# Substitutions in an antibody Fv against a rhodanese-related sulfurtransferase

The target is a rhodanese-related sulfurtransferase from Actinomycetes.

Target sequence: MTEATITRLLAEARRGLDRLTPADAYVAQQGGALLVDVRREDQRERFGAPPGALPIDLTILEWRLDPTSPWRLPLAVAGLRPVVFCQEGFSSSLAAARLQALGLTGATDIDGGFGAWAAAGLPVADTLPERVF

Starting Fv, numbered sequentially along each chain: VH: EVQLLESGGGLVQPGGSLRLSCAASGFTISTYDMSWVRQAPGKGLEWVSVIRYRSGKTYYADSVKGRFTISRDNSKNTLYLQMNSLRAEDTAVYYCTTLVVSFELIYLEYWGQGTLVTVSS VL: DIVMTQSPLSLPVTPGEPASISCRSSQSLLGVDGYIYLDWYLQKPGQSPQLLIYLLEYRASGVPDRFSGSGSGTDFTLKISRVEAEDVGVYYCMQSFQYRRTFGQGTKLEIK

The predicted pose of the binder on its target:
Amino acid sequence: MTEATITRLLAEARRGLDRLTPADAYVAQQGGALLVDVRREDQRERFGAPPGALPIDLTILEWRLDPTSPWRLPLAVAGLRPVVFCQEGFSSSLAAARLQALGLTGATDIDGGFGAWAAAGLPVADTLPERVF
Amino acid sequence: EVQLLESGGGLVQPGGSLRLSCAASGFTISTYDMSWVRQAPGKGLEWVSVIRYRSGKTYYADSVKGRFTISRDNSKNTLYLQMNSLRAEDTAVYYCTTLVVSFELIYLEYWGQGTLVTVSS
Amino acid sequence: DIVMTQSPLSLPVTPGEPASISCRSSQSLLGVDGYIYLDWYLQKPGQSPQLLIYLLEYRASGVPDRFSGSGSGTDFTLKISRVEAEDVGVYYCMQSFQYRRTFGQGTKLEIK
């Protein structure tokens, strides 16, 4: 049976990533890496999120993190190390590869996504009372 | 043009109840956070409540928590504030507000003209 | 709740001169996204409040460039480079860091 095109593209995207286990992502966060939550808001409300993770809708991710974008977040500077995650660890690999193509060479994702993070017993908080622009 | 029009204010006795309405036009209320802010006569602004646009999660000032309920009816494009167990200190002009984000992620904020609630025996 | 403290509470000014209003928060308003969640409002006599400055330093639509905001995570300043008669009203700072927002007490700017 021929491999699905999306499976091949995912494998290609991952070849350039130093994908992190949830435990390694937790350590990277303590060292200044930015966890970036590209899940939908309803997923965050339902399942919670890692403390200190920055929610960014996947549809605007590149524009918010590209240091040359007029829509960039204040933290979007050269040298940013985004560790992207979705629920299961698929779309985040594609997103991390696109961020590397922008010049964020330290960008990667969490192997297994939020699901693996929670299963590893790492910290999870309810949705923050704090706003994110 | 965005417009917010409050109604439902009036005179009510302490311990009474009142429901305020805010009819919105020019946008769909379920796409933006909606808030109530009040101003007692001769006093400053006090934030009262917000309903988050997507989740519907609600937040309240401590002074009204347990007594007031913010809600919305998307089919009528209308925001509500149910006020129970009213006290004299709830006397104020009540404004509804929204935060409207443009395509360029620029904040735009709109306020209604307010509706007066007087709690007096 | 995050307490917002304004000073002065009353600010008489001469037209054409600069004015400055201070605001302090009981905790940092620096978000994880790098924005500082401090907004300024103006309520002109007989009018509803209007947004003047959002996220510390960004002017709302239609706000003249004589208004500017600045500050740190807990100490904030609104400046008016040249006060005009139309600037009369009550100025409020507000933290938008949490969905449970809080206002400062207000600063009444008036022409002396």

All structures and binding effects described here come from computational prediction, not from experiment.

## CDR3 loops and their neighbours

Round 1 makes VH Y59F and L105F with VL F97S and Y99T. VH Tyr59 grazes target Leu128 and Pro129, and VH Leu105 rests on target Trp71. VL Phe97 and Tyr99 lie along target Pro129 to Arg131, held by packing and backbone hydrogen bonds. The result is a large predicted loss, so the starting design remains the incumbent. The variant has no reliable pose, although shrinking the VL aromatics may remove useful packing.

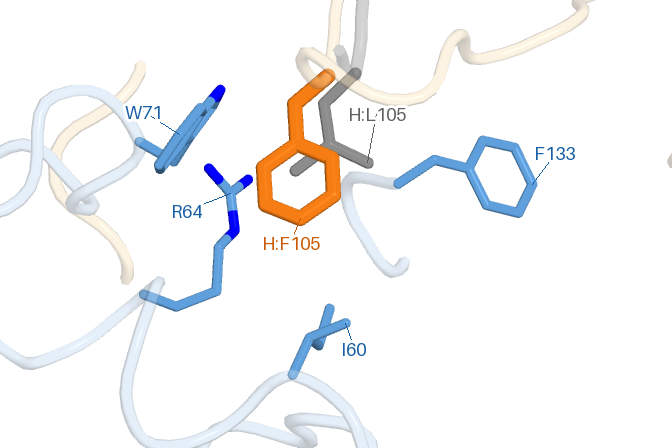
VH L105F near target Ile60, Arg64, Trp71 and Phe133, with the old side chain gray, the new one orange and target residues blue. Here and below, any dashes link polar atoms that lie close in one sampled model; the discussion ignores those that don't recur across predictions.

Round 2 combines VH Y53F and R54I with VL Y99N and R101K. Both original VH residues skim target Glu41. VL Tyr99 contacts target Pro129 and Arg131, while VL Arg101 puts a like charge near Arg131. This variant is predicted to bind worse and is dropped. Its placement is too uncertain for contacts to explain why.

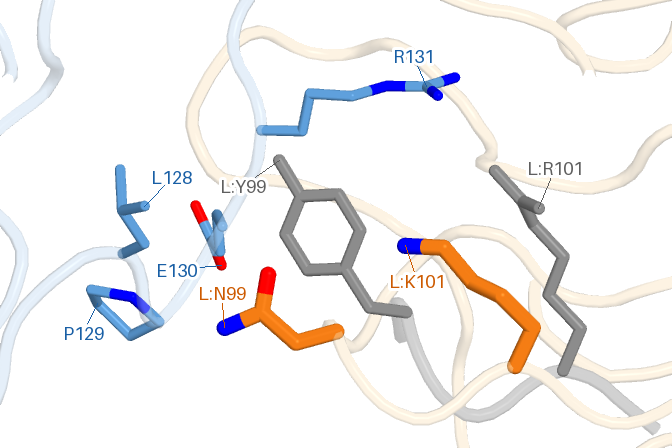
VL Y99N and R101K beside target Leu128 through Arg131.

Round 3 tries VL Y35D and Q98S. Tyr35 lies against target Leu73, Pro74 and Phe133, whereas Gln98 only brushes target Pro129 and Arg131. A large predicted loss follows, and the incumbent stands. No dependable complex emerges. A carboxylate would plausibly be costly against that nonpolar patch, but Y35D is not tested alone.

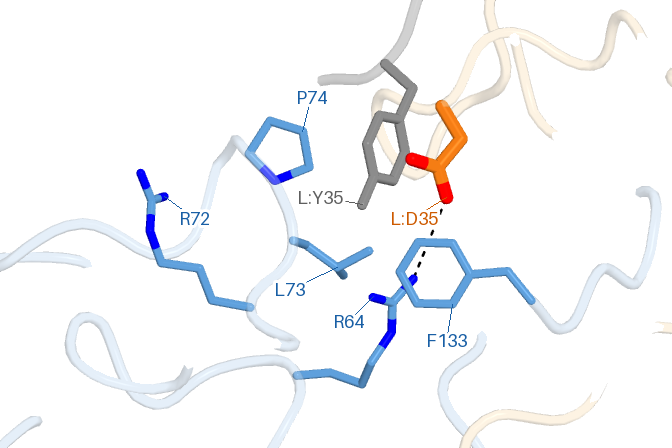
VL Y35D among target Arg64, Arg72, Leu73, Pro74 and Phe133.

Round 4 makes the single substitution VL R101T, replacing the arginine close to target Arg131. The design is predicted to bind better and becomes the incumbent. Thr101 makes little contact with Arg131, and hydrogen bonds from VL Ser96 to Arg131 and from VL Tyr99 to target Pro129 disappear. A gain despite these losses suggests that the benefit is relief of repulsion between positive charges.

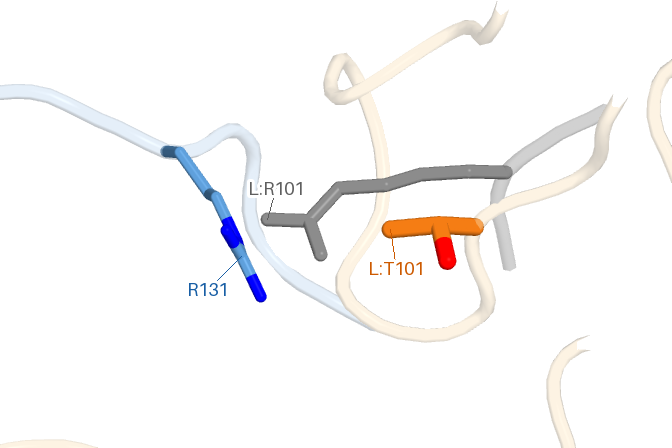
VL R101T next to target Arg131.

## CDR-L1 and the surrounding loops

Round 5 introduces VL V32I and D33S. In the incumbent, Val32 touches target Gly52 and Leu54, and its backbone hydrogen-bonds to target Glu130. Asp33 sits against target Leu54 and Leu73. The pair brings a large predicted gain and is carried forward.

Ile32 keeps the valine's contacts. Ser33 hydrogen-bonds to Glu130 through both side chain and backbone, and pairs its backbone with that of target Leu75. VL Tyr37 also gains a hydrogen bond to Glu130. Exchanging an acid for a small hydroxyl probably lets the loop gather around this glutamate, though the isoleucine may contribute too.

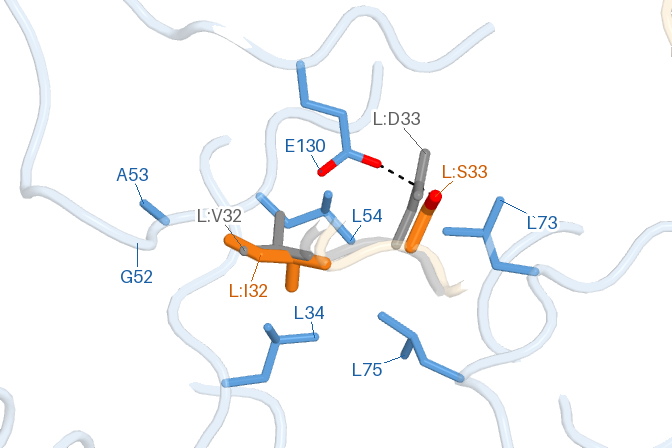
VL D33S and V32I with target Gly52, Leu54, Leu73, Leu75 and Glu130.

Round 6 joins VH K57R and L105I to VL S96E and F97L. VH Lys57 leans on target Glu45, and VH Leu105 now meets target Arg64 and Phe133. VL Ser96 scarcely reaches target Arg131, and VL Phe97 covers target Glu130. The outcome is a predicted gain, and all four substitutions enter the incumbent.

VH Arg57 adds a salt bridge to target Asp126, and VL Glu96 forms one with Arg131. VH Ile105 keeps the same partners, while VL Leu97 largely withdraws from Glu130. Charge pairing is a likely reason, consistent with round 4, but the individual effects cannot be separated.

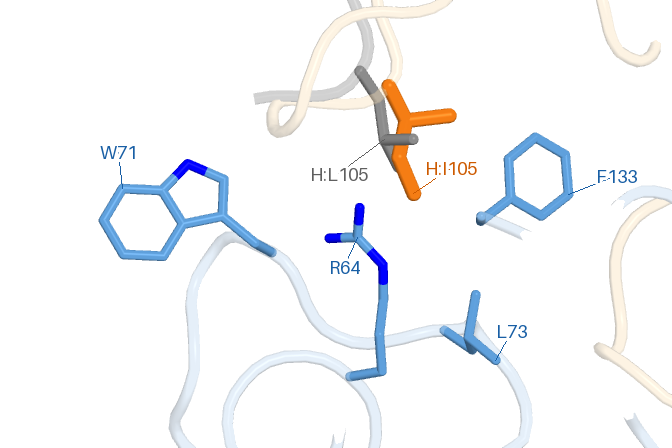
VH L105I amid target Arg64, Trp71, Leu73 and Phe133.

Round 7 tests VH R52Y, V101I and F103L with VL S33W. VH Arg52 forms salt bridges with target Glu41 and Glu45, VH Val101 touches target Phe133, and VH Phe103 nestles among target Ile60, Trp63, Arg64 and Trp71. VL Ser33 bonds to target Leu75 and Glu130. The variant is predicted to bind far worse and is set aside. Without a trustworthy pose, the missing charge at VH 52 and the bulk at VL 33 are only suspects.

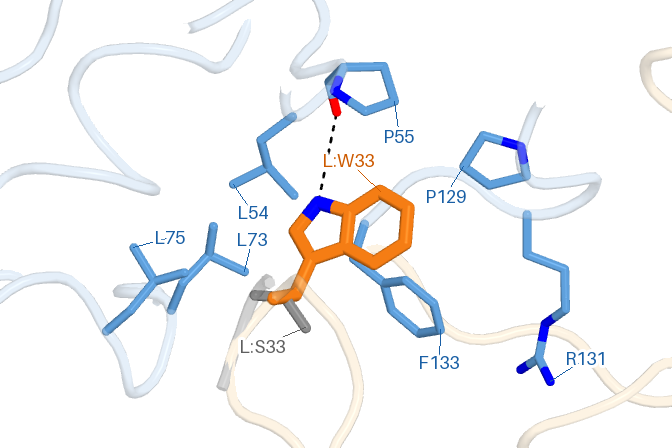
VL S33W near target Leu54, Leu73, Leu75, Pro129 and Arg131.

Round 8 pairs VH F103W with VL G31H. Phe103 contacts target Ile60, Trp63, Arg64 and Trp71, and Gly31 lies at the edge of target Glu130. A predicted loss leaves the incumbent in place. VH Trp103 keeps Ile60, Trp71 and a backbone hydrogen bond to Arg64, but stops packing against Trp63 and Arg64. VL His31 adds little, and neighbouring Ile32 loses its bond to Glu130. Either larger side chain could be disturbing the fit.

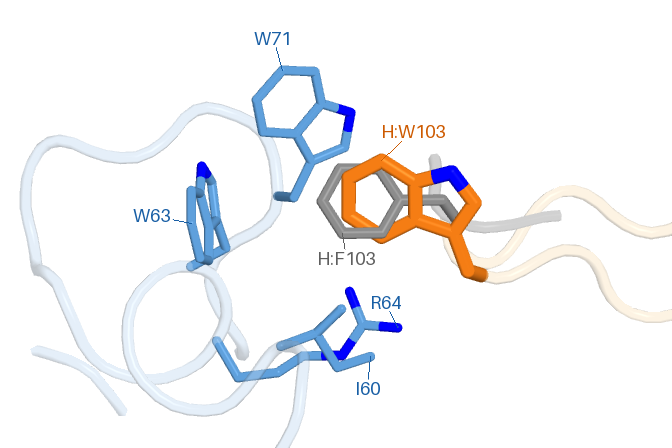
VH F103W with target Ile60, Trp63, Arg64 and Trp71.

Round 9 makes VL G34F and L55G. Gly34 is just within reach of target Pro74 and Leu75, and VL Leu55 supports target Phe133. The predicted loss is large, and neither substitution is kept. Phe34 does pack against Pro74 and Leu75, but Gly55 has no stable contact, and VH Phe103 lets go of target Arg64. The added packing apparently cannot offset the missing leucine, or itself shifts the interface.

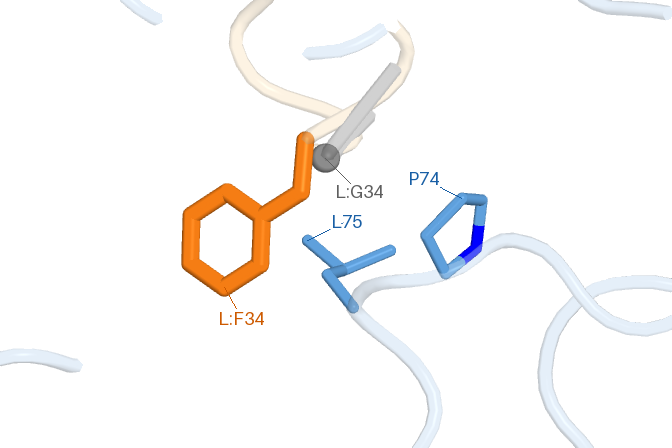
VL G34F beside target Pro74 and Leu75.

## CDR-H2 and the target's acidic residues

Round 10 combines VH R52F, R57N and Y59R with VL G34S. Arg52 pairs with target Glu41 and Glu45, Arg57 pairs with target Asp126, and Tyr59 rests on target Leu128. VL Gly34 borders target Pro74 and Leu75. This design is predicted to bind much worse and is discarded.

Those salt bridges vanish, although VH Asn57 hydrogen-bonds to Glu45. VH Arg59 hardly reaches Leu128, while VL Ser34 gains packing. Weaker charge complementarity is a reasonable explanation, with several substitutions possibly involved.

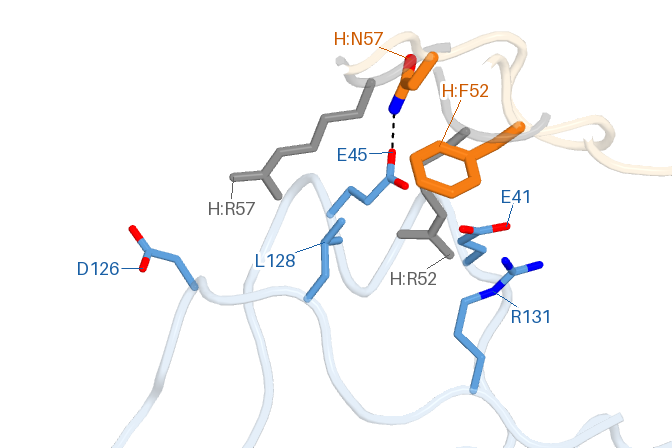
VH R52F and R57N with target Glu41, Glu45, Asp126, Leu128 and Arg131.

Round 11 examines VH R54K and R57Y. Arg54 touches target Glu41 and forms a salt bridge with target Asp57, while Arg57 touches target Glu45 and pairs with target Asp126. Predicted binding is essentially unchanged, so the incumbent is retained. Both bridges are gone, but VH Tyr57 still lies against Glu45 and VH Ser55 picks up target Asp42. These bridges seem replaceable, which cautions against crediting round 6 to K57R.

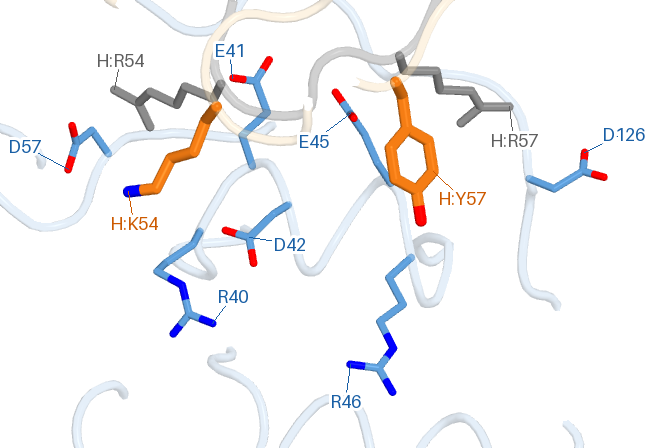
VH R57Y and R54K near target Glu41, Asp42, Glu45, Asp57 and Asp126.

## Contacts across VH and VL

Round 12 introduces VH I105D and VL Y99F. Ile105 packs against target Arg64 and Phe133, and Tyr99 now sits on target Leu128. They give a large predicted loss and are not adopted. VH Asp105 finds no lasting partner, even with Arg64 nearby, and VL Phe99 moves to target Arg131. VH 105 probably needs nonpolar surface more than an opposite charge, though Y99F may share responsibility.

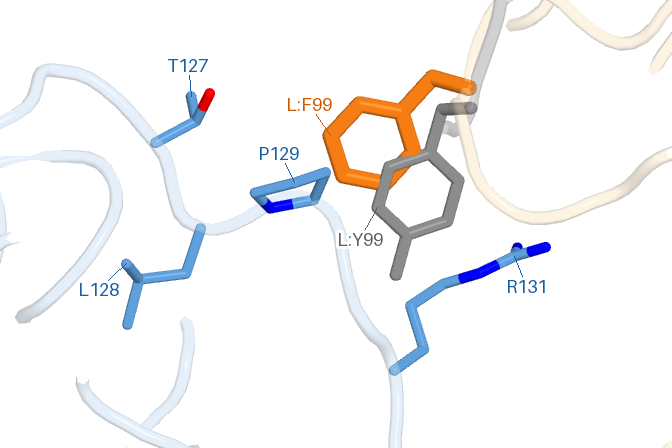
VL Y99F alongside target Thr127, Leu128, Pro129 and Arg131.

Round 13 makes VH R52S alone, replacing the arginine that bridges target Glu41 and Glu45. The variant is predicted to bind far worse, and the incumbent holds. Ser52 makes no consistent contact, and VL Tyr35, Tyr37 and Leu55 all lose their packing against target Phe133. The arginine therefore appears to help position the whole Fv, and its removal could account for much of rounds 7 and 10.

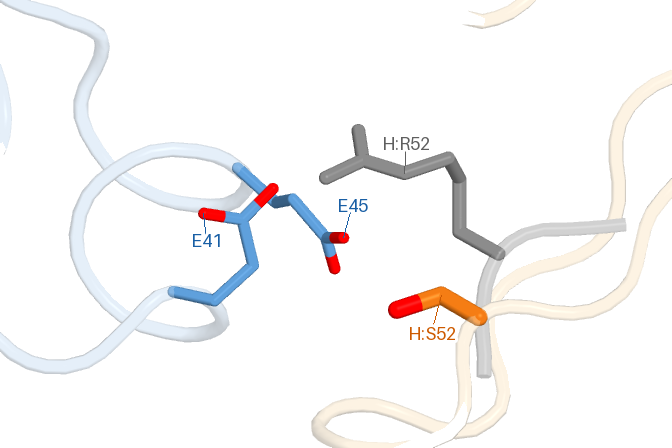
VH R52S opposite target Glu41 and Glu45.

Round 14 tries VH E104K with VL S33D. Glu104 lies on target Trp71, and Ser33 hydrogen-bonds to target Leu75 and Glu130. The result is a predicted loss, so the pair is dropped. VH Lys104 still touches Trp71. VL Asp33 keeps the backbone bond to Leu75, but neither it nor VL Ile32 or Tyr37 now bonds to Glu130. Repulsion between the acids would fit both this result and round 5, although neither isolates position 33.

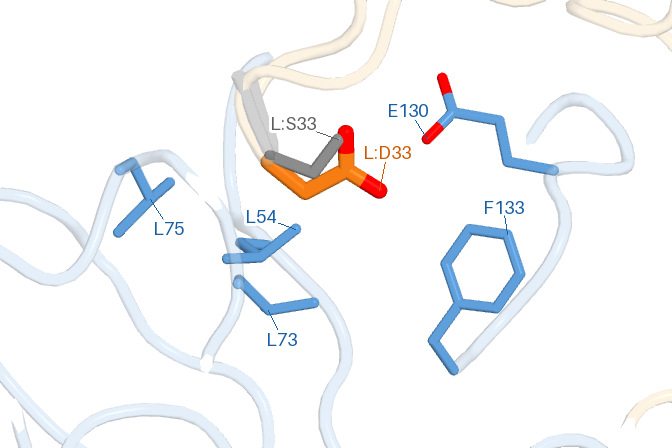
VL S33D with target Leu54, Leu73, Leu75, Glu130 and Phe133.

## The whole interface

The best design is the incumbent from round 6, carrying VH K57R and L105I with VL V32I, D33S, S96E, F97L and R101T. It is predicted to bind far better than the starting Fv, and its interface is modelled with confidence.

Final Fv: VH: EVQLLESGGGLVQPGGSLRLSCAASGFTISTYDMSWVRQAPGKGLEWVSVIRYRSGRTYYADSVKGRFTISRDNSKNTLYLQMNSLRAEDTAVYYCTTLVVSFEIIYLEYWGQGTLVTVSS VL: DIVMTQSPLSLPVTPGEPASISCRSSQSLLGISGYIYLDWYLQKPGQSPQLLIYLLEYRASGVPDRFSGSGSGTDFTLKISRVEAEDVGVYYCMQELQYRTTFGQGTKLEIK

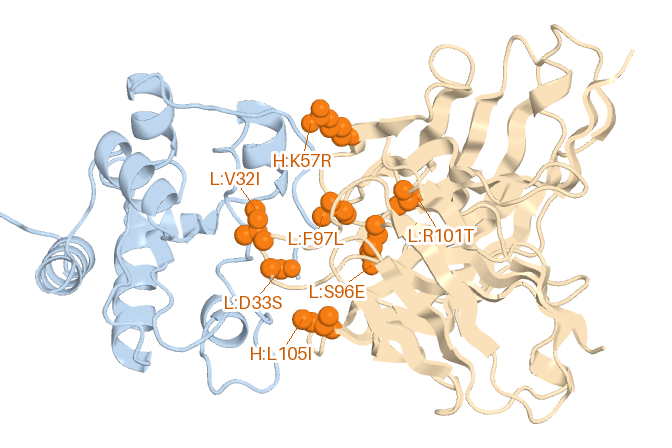
The final complex, with the target pale blue, the binder pale orange and side chains that differ from the start as orange spheres.

The predictions favor matching the target's local charges, and single substitutions give the clearest evidence. They favor keeping arginine at VH 52, opposite target Glu41 and Glu45, and using neutral threonine rather than arginine at VL 101, near target Arg131. Glutamate at VL 96 complements that same Arg131, though its support comes from a combined round. VH 54 and 57 appear more tolerant.

Combined rounds also point to a small hydrogen-bond donor at VL 33, where serine works with VL Ile32 and Tyr37 to hold target Glu130. Around target Phe133, the predictions favor nonpolar or aromatic side chains such as VH Ile105 and VL Tyr35 and Leu55. Phenylalanine at VH 103 suits the patch formed by target Ile60, Trp63, Arg64 and Trp71. Designs are expected to do better if they avoid acids at VL 33, VL 35 and VH 105, large rings at VL 31, 33 and 34, and removal of the side chain at VL 55.